# Designing a minibinder against an Armatimonas Uma2 family endonuclease

The target is a Uma2 family endonuclease from Armatimonas.

Target sequence: MEARQKVSPQEYLAWENSHECRSEYRDGEILAMAGASAPHNRIVANLLGELHQPLKGKPCDVYPSDLKTRVTATRYTYPDVIIVCGEPLFDSEASDVLTNPTVVFEVLSPSTEAADRGEKFSAYQQCESLQEYVLIAQDKVSVERYTRQESGLWLYERLAKREDTLTLSSVSASLSLDEIYYRVSV

Starting binder sequence: QEPRVYPLPEEQVDAAVEADPDLLETIERLAAYGFEPELGFEDRNGNGEYDPDVDRLILLIRPPRPR

In silico complex, binder last:
């Protein structure tokens, strides 16, 4: 039987600062991160490329996969792509840990899909700055978007055609699924 | 301005789910994760009633209850 002790958020942050590998954190557990596939990386590159120019001159910036994000006091992630509107805010006890994402994109993989659809989404619902949570399949044309409403409910929508347009109303930008899946074999 | 969203009337739920297997799959998946999705519609013409030619079906997902 493997002995396991819960790790505080402060212990996690200190531990990761002393190690070369990135890790996520959930409720006392340090979570290993798997490497990303070529299709996963292509989708991330497409998102970054297509979002850069439309956001130029707006009060929003896009970030790649290396920006650790504190989603709740007990959940830390590395989202695949982040958009932050307004001033980016950082954790007072750890440098470069974002606390106020506006839009988060996760590219689904077999090892992460259950978490992205379940407990991660539950944690993101508690992140008050987050307006849109977007899940992108890498094995078929499918983009799912959860949008925060003023009532506190979340509105779910699935886009499944290359000609469909993902309109990110919170940042006044849009891109077609054909752009997201550019040169991705699906 | 945020679109007006209403729950789908109970008598229309079964037909909507039967007509859209992807919607049913999504509802079942969300329920399996412990969410309680509610089928609704986005009222695009402002009449407060579901109009399948104009309005779009959506899922409403409640945040966790406060402790």
């Amino acid at each position: 039987m493997e002995a396991r002790q819960k790790v505080s958020p402060q212990e996690y942050l200190a531990w990761e600062n002393s190690h070369e590998c990135r890790s996520e954190y959930r409720d006392g557990e340090i979570l290993a991160m798997a490497g990303a596939s070529a299709p996963h990386n292509r989708i991330v590159a497409n998102l970054l490329g297509e979002l850069h120019q439309p956001l130029k001159g707006k009060p929003c910036d896009v970030y790649p996969s290396d920006l650790k994000t504190r989603v709740t006091a007990t959940r830390y992630t590395y989202p695949d792509v982040i958009i932050v509107c307004g001033e980016p805010l950082f954790d007072s006890e750890a440098s470069d840990v974002l606390t106020n994402p506006t839009v988060v994109f996760e590219v689904l993989s077999p090892s992460t899909e259950a978490a992205d659809r379940g407990e991660k989404f539950s944690a993101y619902q508690q992140c008050e700055s987050l307006q849109e949570y977007v899940l992108i399949a890498q094995d078929k044309v499918s983009v799912e978007r959860y949008t925060r409403q003023e009532s506190g409910l979340w509105l779910y929508e699935r886009l499944a055609k290359r000609e469909d347009t993902l309109t990110l109303s919170s940042v006044s930008a849009s891109l077609s699924l054909d752009e997201i899946y550019y040169r991705v074999s699906v | 301005q945020e679109p007006r969203v209403y729950p789908l009337p109970e008598e229309q739920v079964d037909a909507a789910v039967e007509a859209d297997p992807d919607l049913l799959e999504t509802i079942e998946r969300l329920a399996a994760y412990g969410f309680e999705p509610e089928l609704g519609f986005e009222d695009r013409n402002g009449n407060g009633e579901y109009d399948p030619d104009v309005d779009r079906l959506i899922l409403l997902i409640r945040p966790p209850r406060p402790r």

All structures and binding effects here are model predictions, and experiments might show otherwise.

## The binder's second strand and second helix

Q: How does the binder substitution L59→R fare against the starting design, our first reference?

A: It is predicted to bind worse. L59, in the second strand, packs against target Y156 and shares a backbone hydrogen bond with it. The mutant has no reliable pose, but a charged side chain probably suits this aromatic contact poorly.

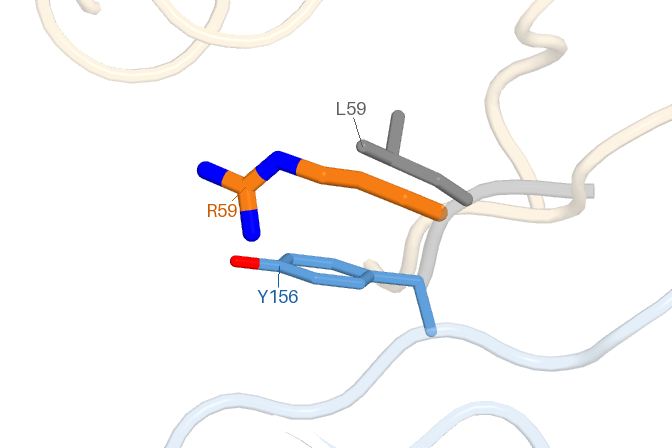
L59→R beside target Y156, with the old side chain gray, the new one orange and target residues blue. Only one of the repeated predictions is pictured each time, with dashes for its possible hydrogen bonds; the text follows the consensus of the predictions, so the two can differ.

Q: What does Y33→R do in the second helix?

A: This mutant is inferior by the score. Y33 rests on target R117 and G118, whereas the arginine version cannot be placed with confidence. Repulsion from target R117 is a plausible cause.

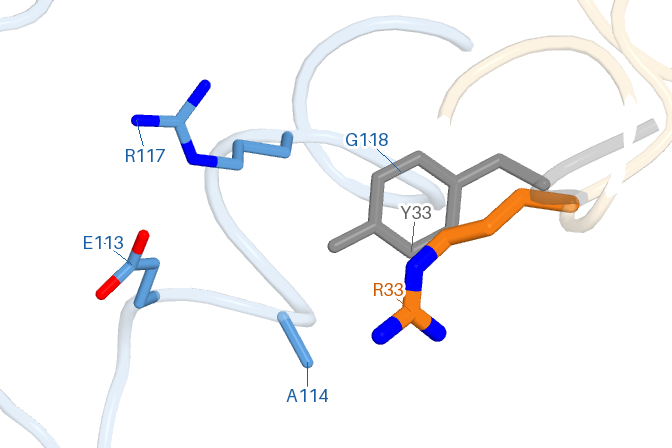
Y33→R laid onto the earlier pose, with target E113, A114, R117 and G118.

Q: What follows from T26→F + R56→K + P63→Q?

A: The combination is predicted to be severely damaging. In the reference, helix residue T26 packs on target Y156, loop residue R56 forms a salt bridge with target E157, and loop residue P63 lies against target G152 and L153. The mutant's pose is uncertain, and no single substitution can be blamed.

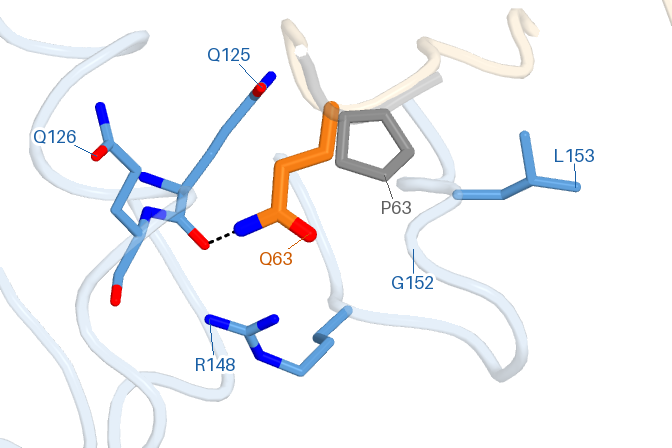
P63→Q with target Q125, Q126, R148, G152 and L153.

Q: Does E28→A, in the second helix, matter?

A: It is predicted to be tolerated, with essentially no change. Neither side chain makes a lasting target contact, which probably explains the indifference. Binder I61 adds packing on target W154, but the reference stays.

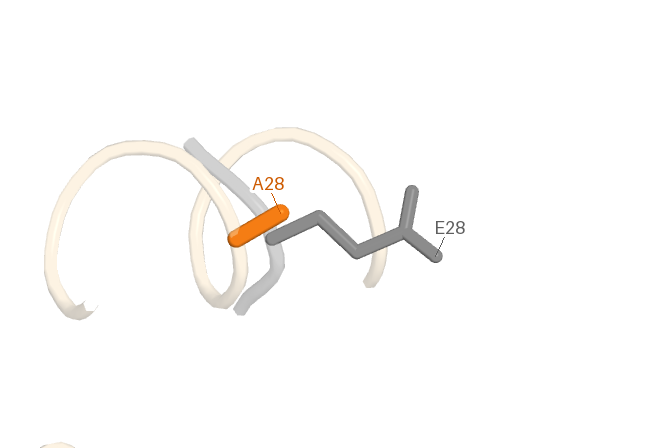
E28→A, with no target residue close enough to be drawn.

Q: How does Y33→E compare?

A: It is predicted to bind better and becomes the reference. Where tyrosine touched target R117 and G118, glutamate lies against G118, E119 and S122. Elsewhere, binder D20 gains a salt bridge to target R158, binder L30 packs on target Y146, and binder I61 on target W154.

Given the arginine result, an acid may suit the neighborhood of target R117 better than a base. However, E33 forms no salt bridge itself, so the benefit may be indirect.

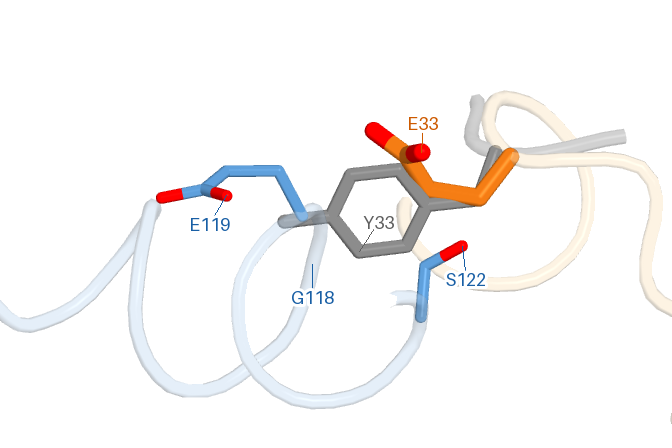
Y33→E with the old binder laid onto the new pose, beside target G118, E119 and S122.

Q: What is the effect of E25→R + T26→A + L60→D?

A: Predicted binding is far worse. In the reference, helix residue E25 has no stable partner, T26 packs on target Y156, and strand residue L60 on target L153. No dependable pose emerges for the mutant. Aspartate is short, charged and unfavorable in strands, which makes it a suspect, but its effect is not isolated.

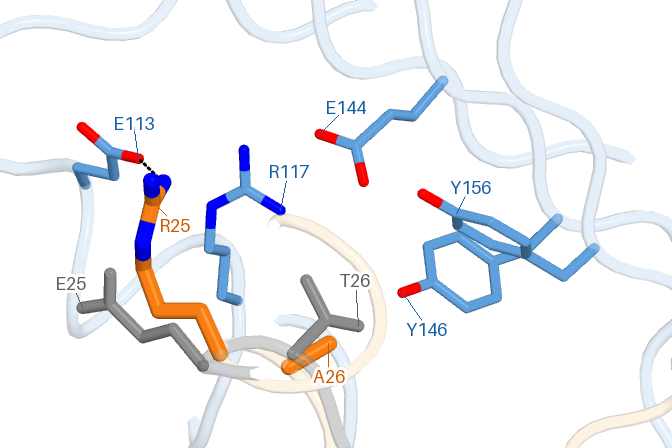
T26→A and E25→R with target E113, R117, E144, Y146 and Y156.

## Around target L153 and L155

Q: What happens with P3→A, in the binder's N-terminal loop?

A: The mutant is inferior by the score. Proline grazes target Q149 and L155, and alanine only Q149. Binder P63 gains contact with target Q125, but binder D20 and L30 lose their contacts with target R158 and Y146. Proline's rigidity may help position the loop, though such faint local contacts explain little.

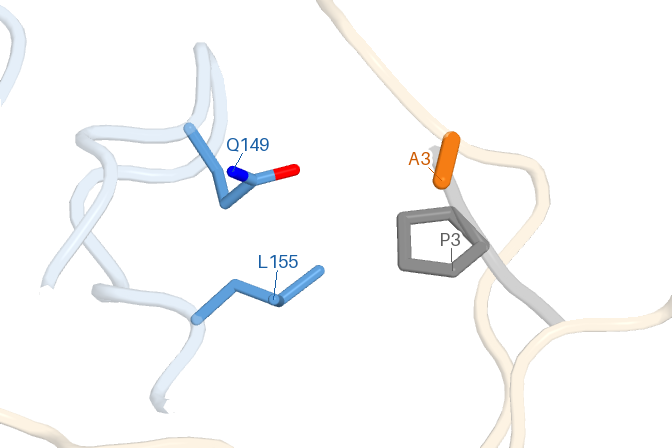
P3→A with target Q149 and L155.

Q: How does L60→Y fare in the second strand?

A: The substitution is predicted to be damaging. Leucine packs on target L153, and tyrosine reaches both L153 and L155. Yet the pose shifts, bringing binder P63 against target Q125 and breaking the bridge from binder D20 to target R158. The ring may be too bulky to fit without moving the binder.

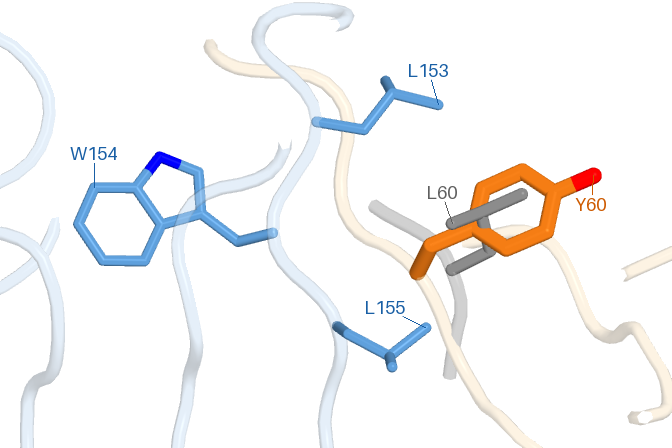
L60→Y with target L153, W154 and L155.

Q: And I58→V, in the same strand?

A: The two designs are about level by the score, so isoleucine stays. Both side chains are β-branched and hydrophobic, and both pack on target L155, suggesting that either size serves. Binder V5 also gains contact with L155, while binder L30 leaves target Y146.

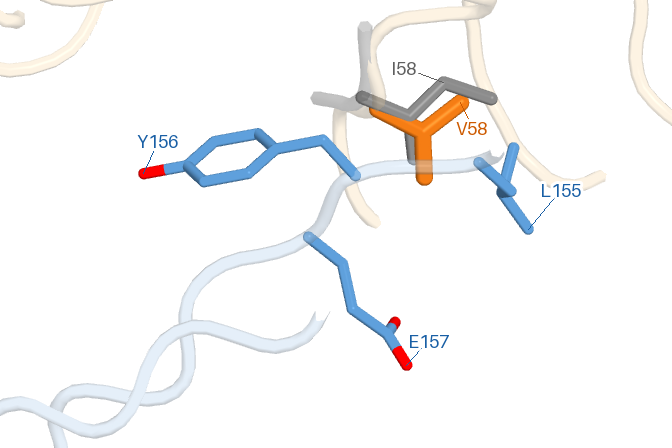
I58→V with target L155, Y156 and E157.

## Target Y156 and the surrounding surface

Q: What does T26→S do?

A: Predicted binding is about the same, and the substitution is not kept. Serine retains threonine's packing on target Y156 and adds hydrogen bonds to target R117 and E144. Binder D22 and E25 also engage R117, and binder L60 reaches target L155. These additions bring no clear gain, perhaps because new polar contacts must displace water.

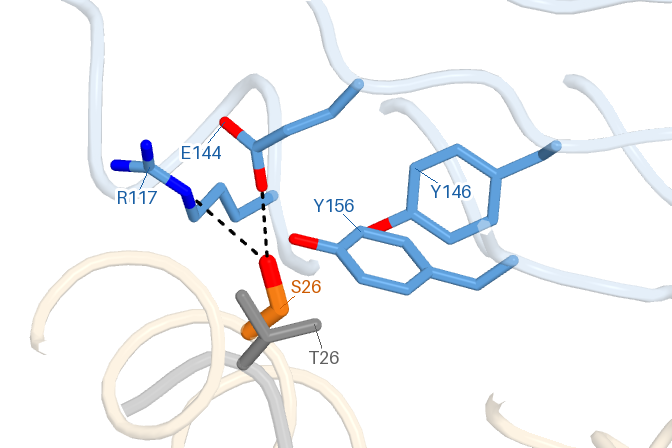
T26→S with target R117, E144, Y146 and Y156.

Q: What comes of R29→M + L59→M + I61→Y?

A: This mutant is far inferior by the score. In the reference, helix residue R29 touches target A114, while strand residues L59 and I61 form backbone hydrogen bonds with target Y156 and W154, respectively. Their side chains pack on those same residues, and I61 also on target Y146. The mutant cannot be reliably placed. Tyrosine might crowd this aromatic patch, but any of the substitutions could contribute.

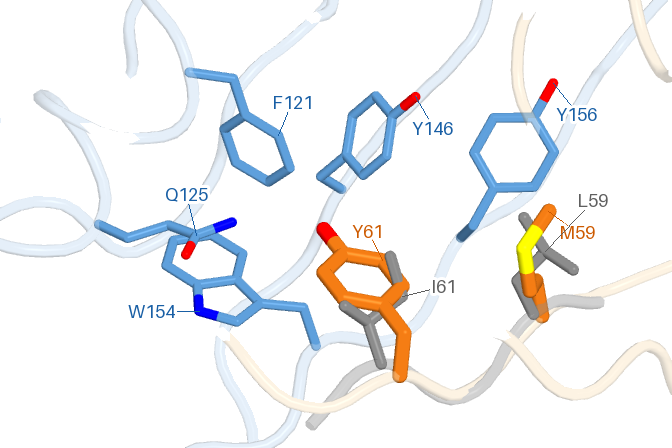
I61→Y and L59→M with target F121, Q125, Y146, W154 and Y156.

Q: How does P63→S, in the loop after the second strand, compare?

A: It is predicted to bind worse. Proline's packing on target G152 and L153 gives way to a hydrogen bond with target Q125. Binder D20, L30 and E33 also lose contact with target R158, Y146 and G118, respectively. The new bond apparently fails to compensate for the packing and stiffness of proline.

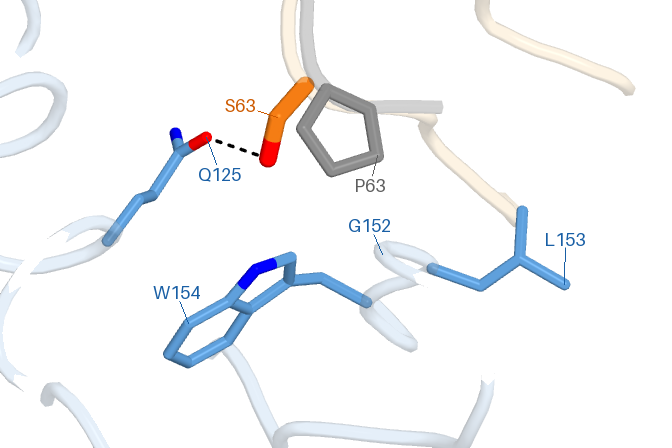
P63→S with target Q125, G152, L153 and W154.

Q: What is the outcome of L23→Q, in the second helix?

A: The model predicts that it is damaging. Leucine only brushes target Y156, and glutamine holds no consistent contact. The binder moves, with its L60 gaining target L155 and its D20 losing target R158. Leucine may support the helix's position in a way that a polar residue cannot.

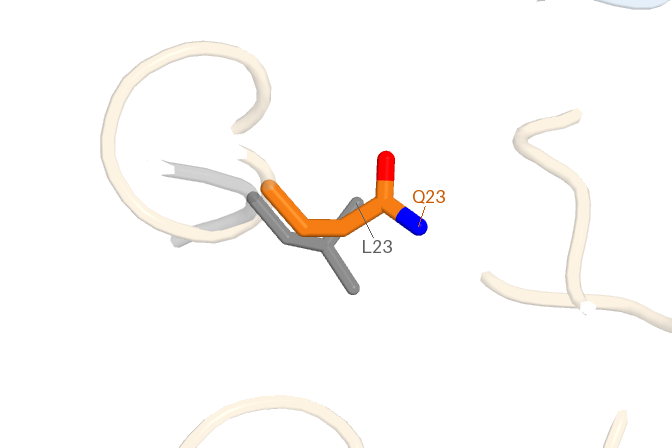
L23→Q with the old binder laid onto the new pose and no target residue close enough to be drawn.

## The face toward target R117

Q: What does R29→A do?

A: It is predicted to be advantageous and joins Y33→E in the reference. Arginine touched target A114, whereas alanine packs on target R117. Binder L60 gains target L155, and binder L30 loses target Y146. A small, neutral, helix-favoring residue may let the helix settle against R117 without bringing like charges together.

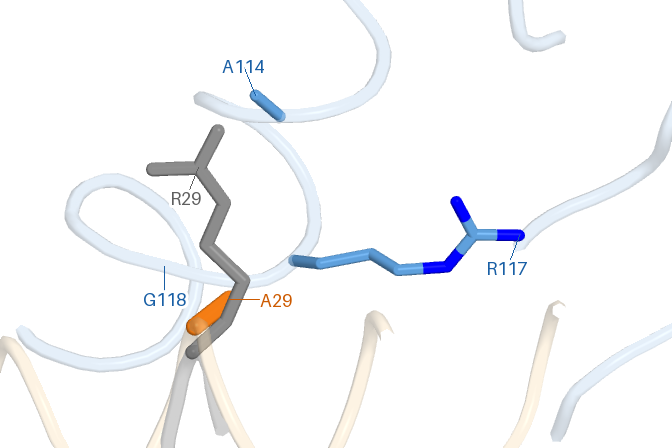
R29→A with target A114, R117 and G118.

Q: How does E25→R + T26→A + L60→E fare on this background?

A: The mutant is superior by the score and becomes the reference. E25 formed a salt bridge with target R117 but sat near the like-charged target E113. R25 bridges to E113 instead, although it lies near positive R117 and K140. A26 gives up the hydrogen bonds that T26 now makes to target R117 and E144, but still packs on target Y156. E60, like leucine, lies against target L153 and L155, presumably using its methylene groups. Binder V5 and L23 gain packing on target L155 and Y156, respectively.

No substitution can take sole credit. The earlier, damaging combination had aspartate at position 60 and still carried R29, so either difference could explain the reversal.

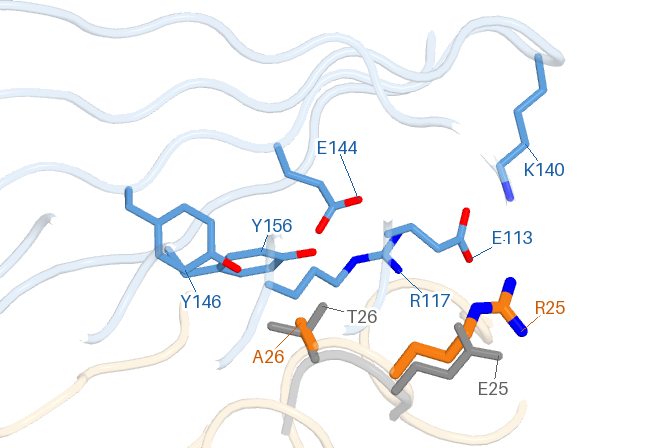
T26→A and E25→R with target E113, R117, K140, E144, Y146 and Y156.

## Along the target's L155 and Y156

Q: Does L59→I change anything?

A: It is predicted to be neutral, and leucine stays. Isoleucine preserves both the backbone hydrogen bond and the packing with target Y156. Together with the arginine result, this suggests that hydrophobic character matters more here than exact branching.

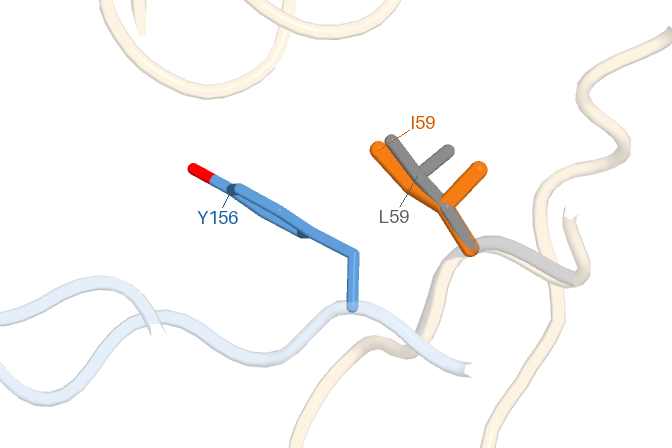
L59→I beside target Y156.

Q: What about V5→I, in the N-terminal loop?

A: Binding is predicted to be much the same, so valine remains. Valine packs on target L155, while isoleucine makes no persistent contact. That packing therefore seems to contribute little.

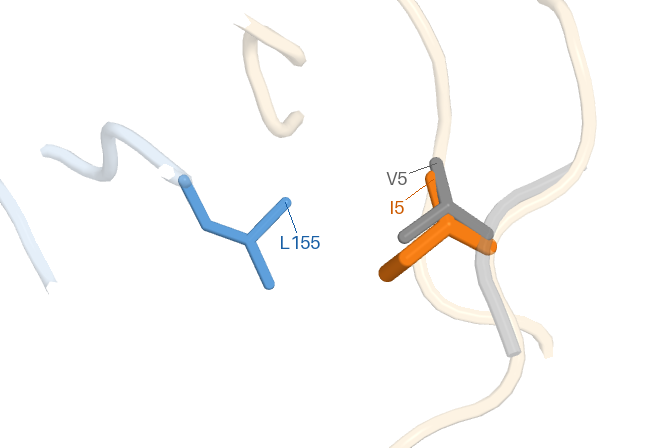
V5→I beside target L155.

## What the target wants

The best design carries E25→R + T26→A + R29→A + Y33→E + L60→E. It is predicted to bind far better than the starting design, with a confidently modelled interface.

Final binder sequence: QEPRVYPLPEEQVDAAVEADPDLLRAIEALAAEGFEPELGFEDRNGNGEYDPDVDRLILEIRPPRPR

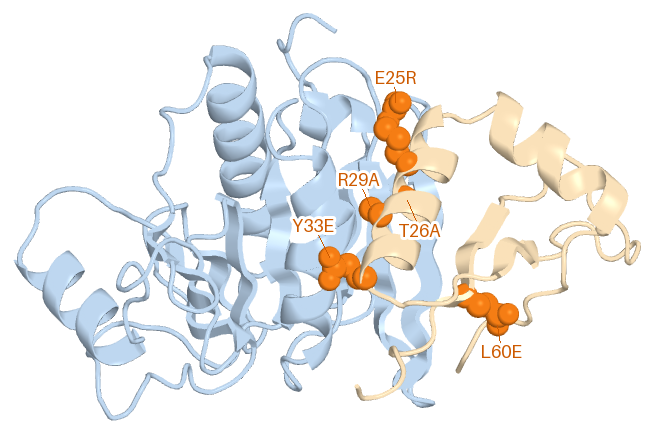
The final complex, with the target pale blue, the binder pale orange and side chains that differ from the start shown as orange spheres.

The predictions favor a binder strand paired with target W154 and Y156 through the backbones of binder I61 and L59. Position 59 suits leucine or isoleucine, and position 58 isoleucine or valine against target L155. Binder I61 packs among target F121, Y146 and W154. At position 60, leucine or glutamate can cover target L153 and L155, although glutamate is tested only in combination.

On the helix, the predictions favor small residues at position 26, against target Y156, and alanine at 29, against target R117. They also favor leucine at 23 and glutamate at 33. Binder L30 and F35 add hydrophobic contact with target F121.

Salt bridges surround this packing: binder D20 and D22 reach target R158, binder R25 reaches target E113, and binder R56 reaches target E157 and D164. None is tested alone, but the D20 bridge disappears in several mutants predicted to bind worse.

The predictions favor keeping the binder's prolines at 3 and 63, and avoiding arginine at 33 or 59, tyrosine at 60 and glutamine at 23. Extra contacts alone do not ensure better predicted binding, particularly when the binder shifts as it makes them.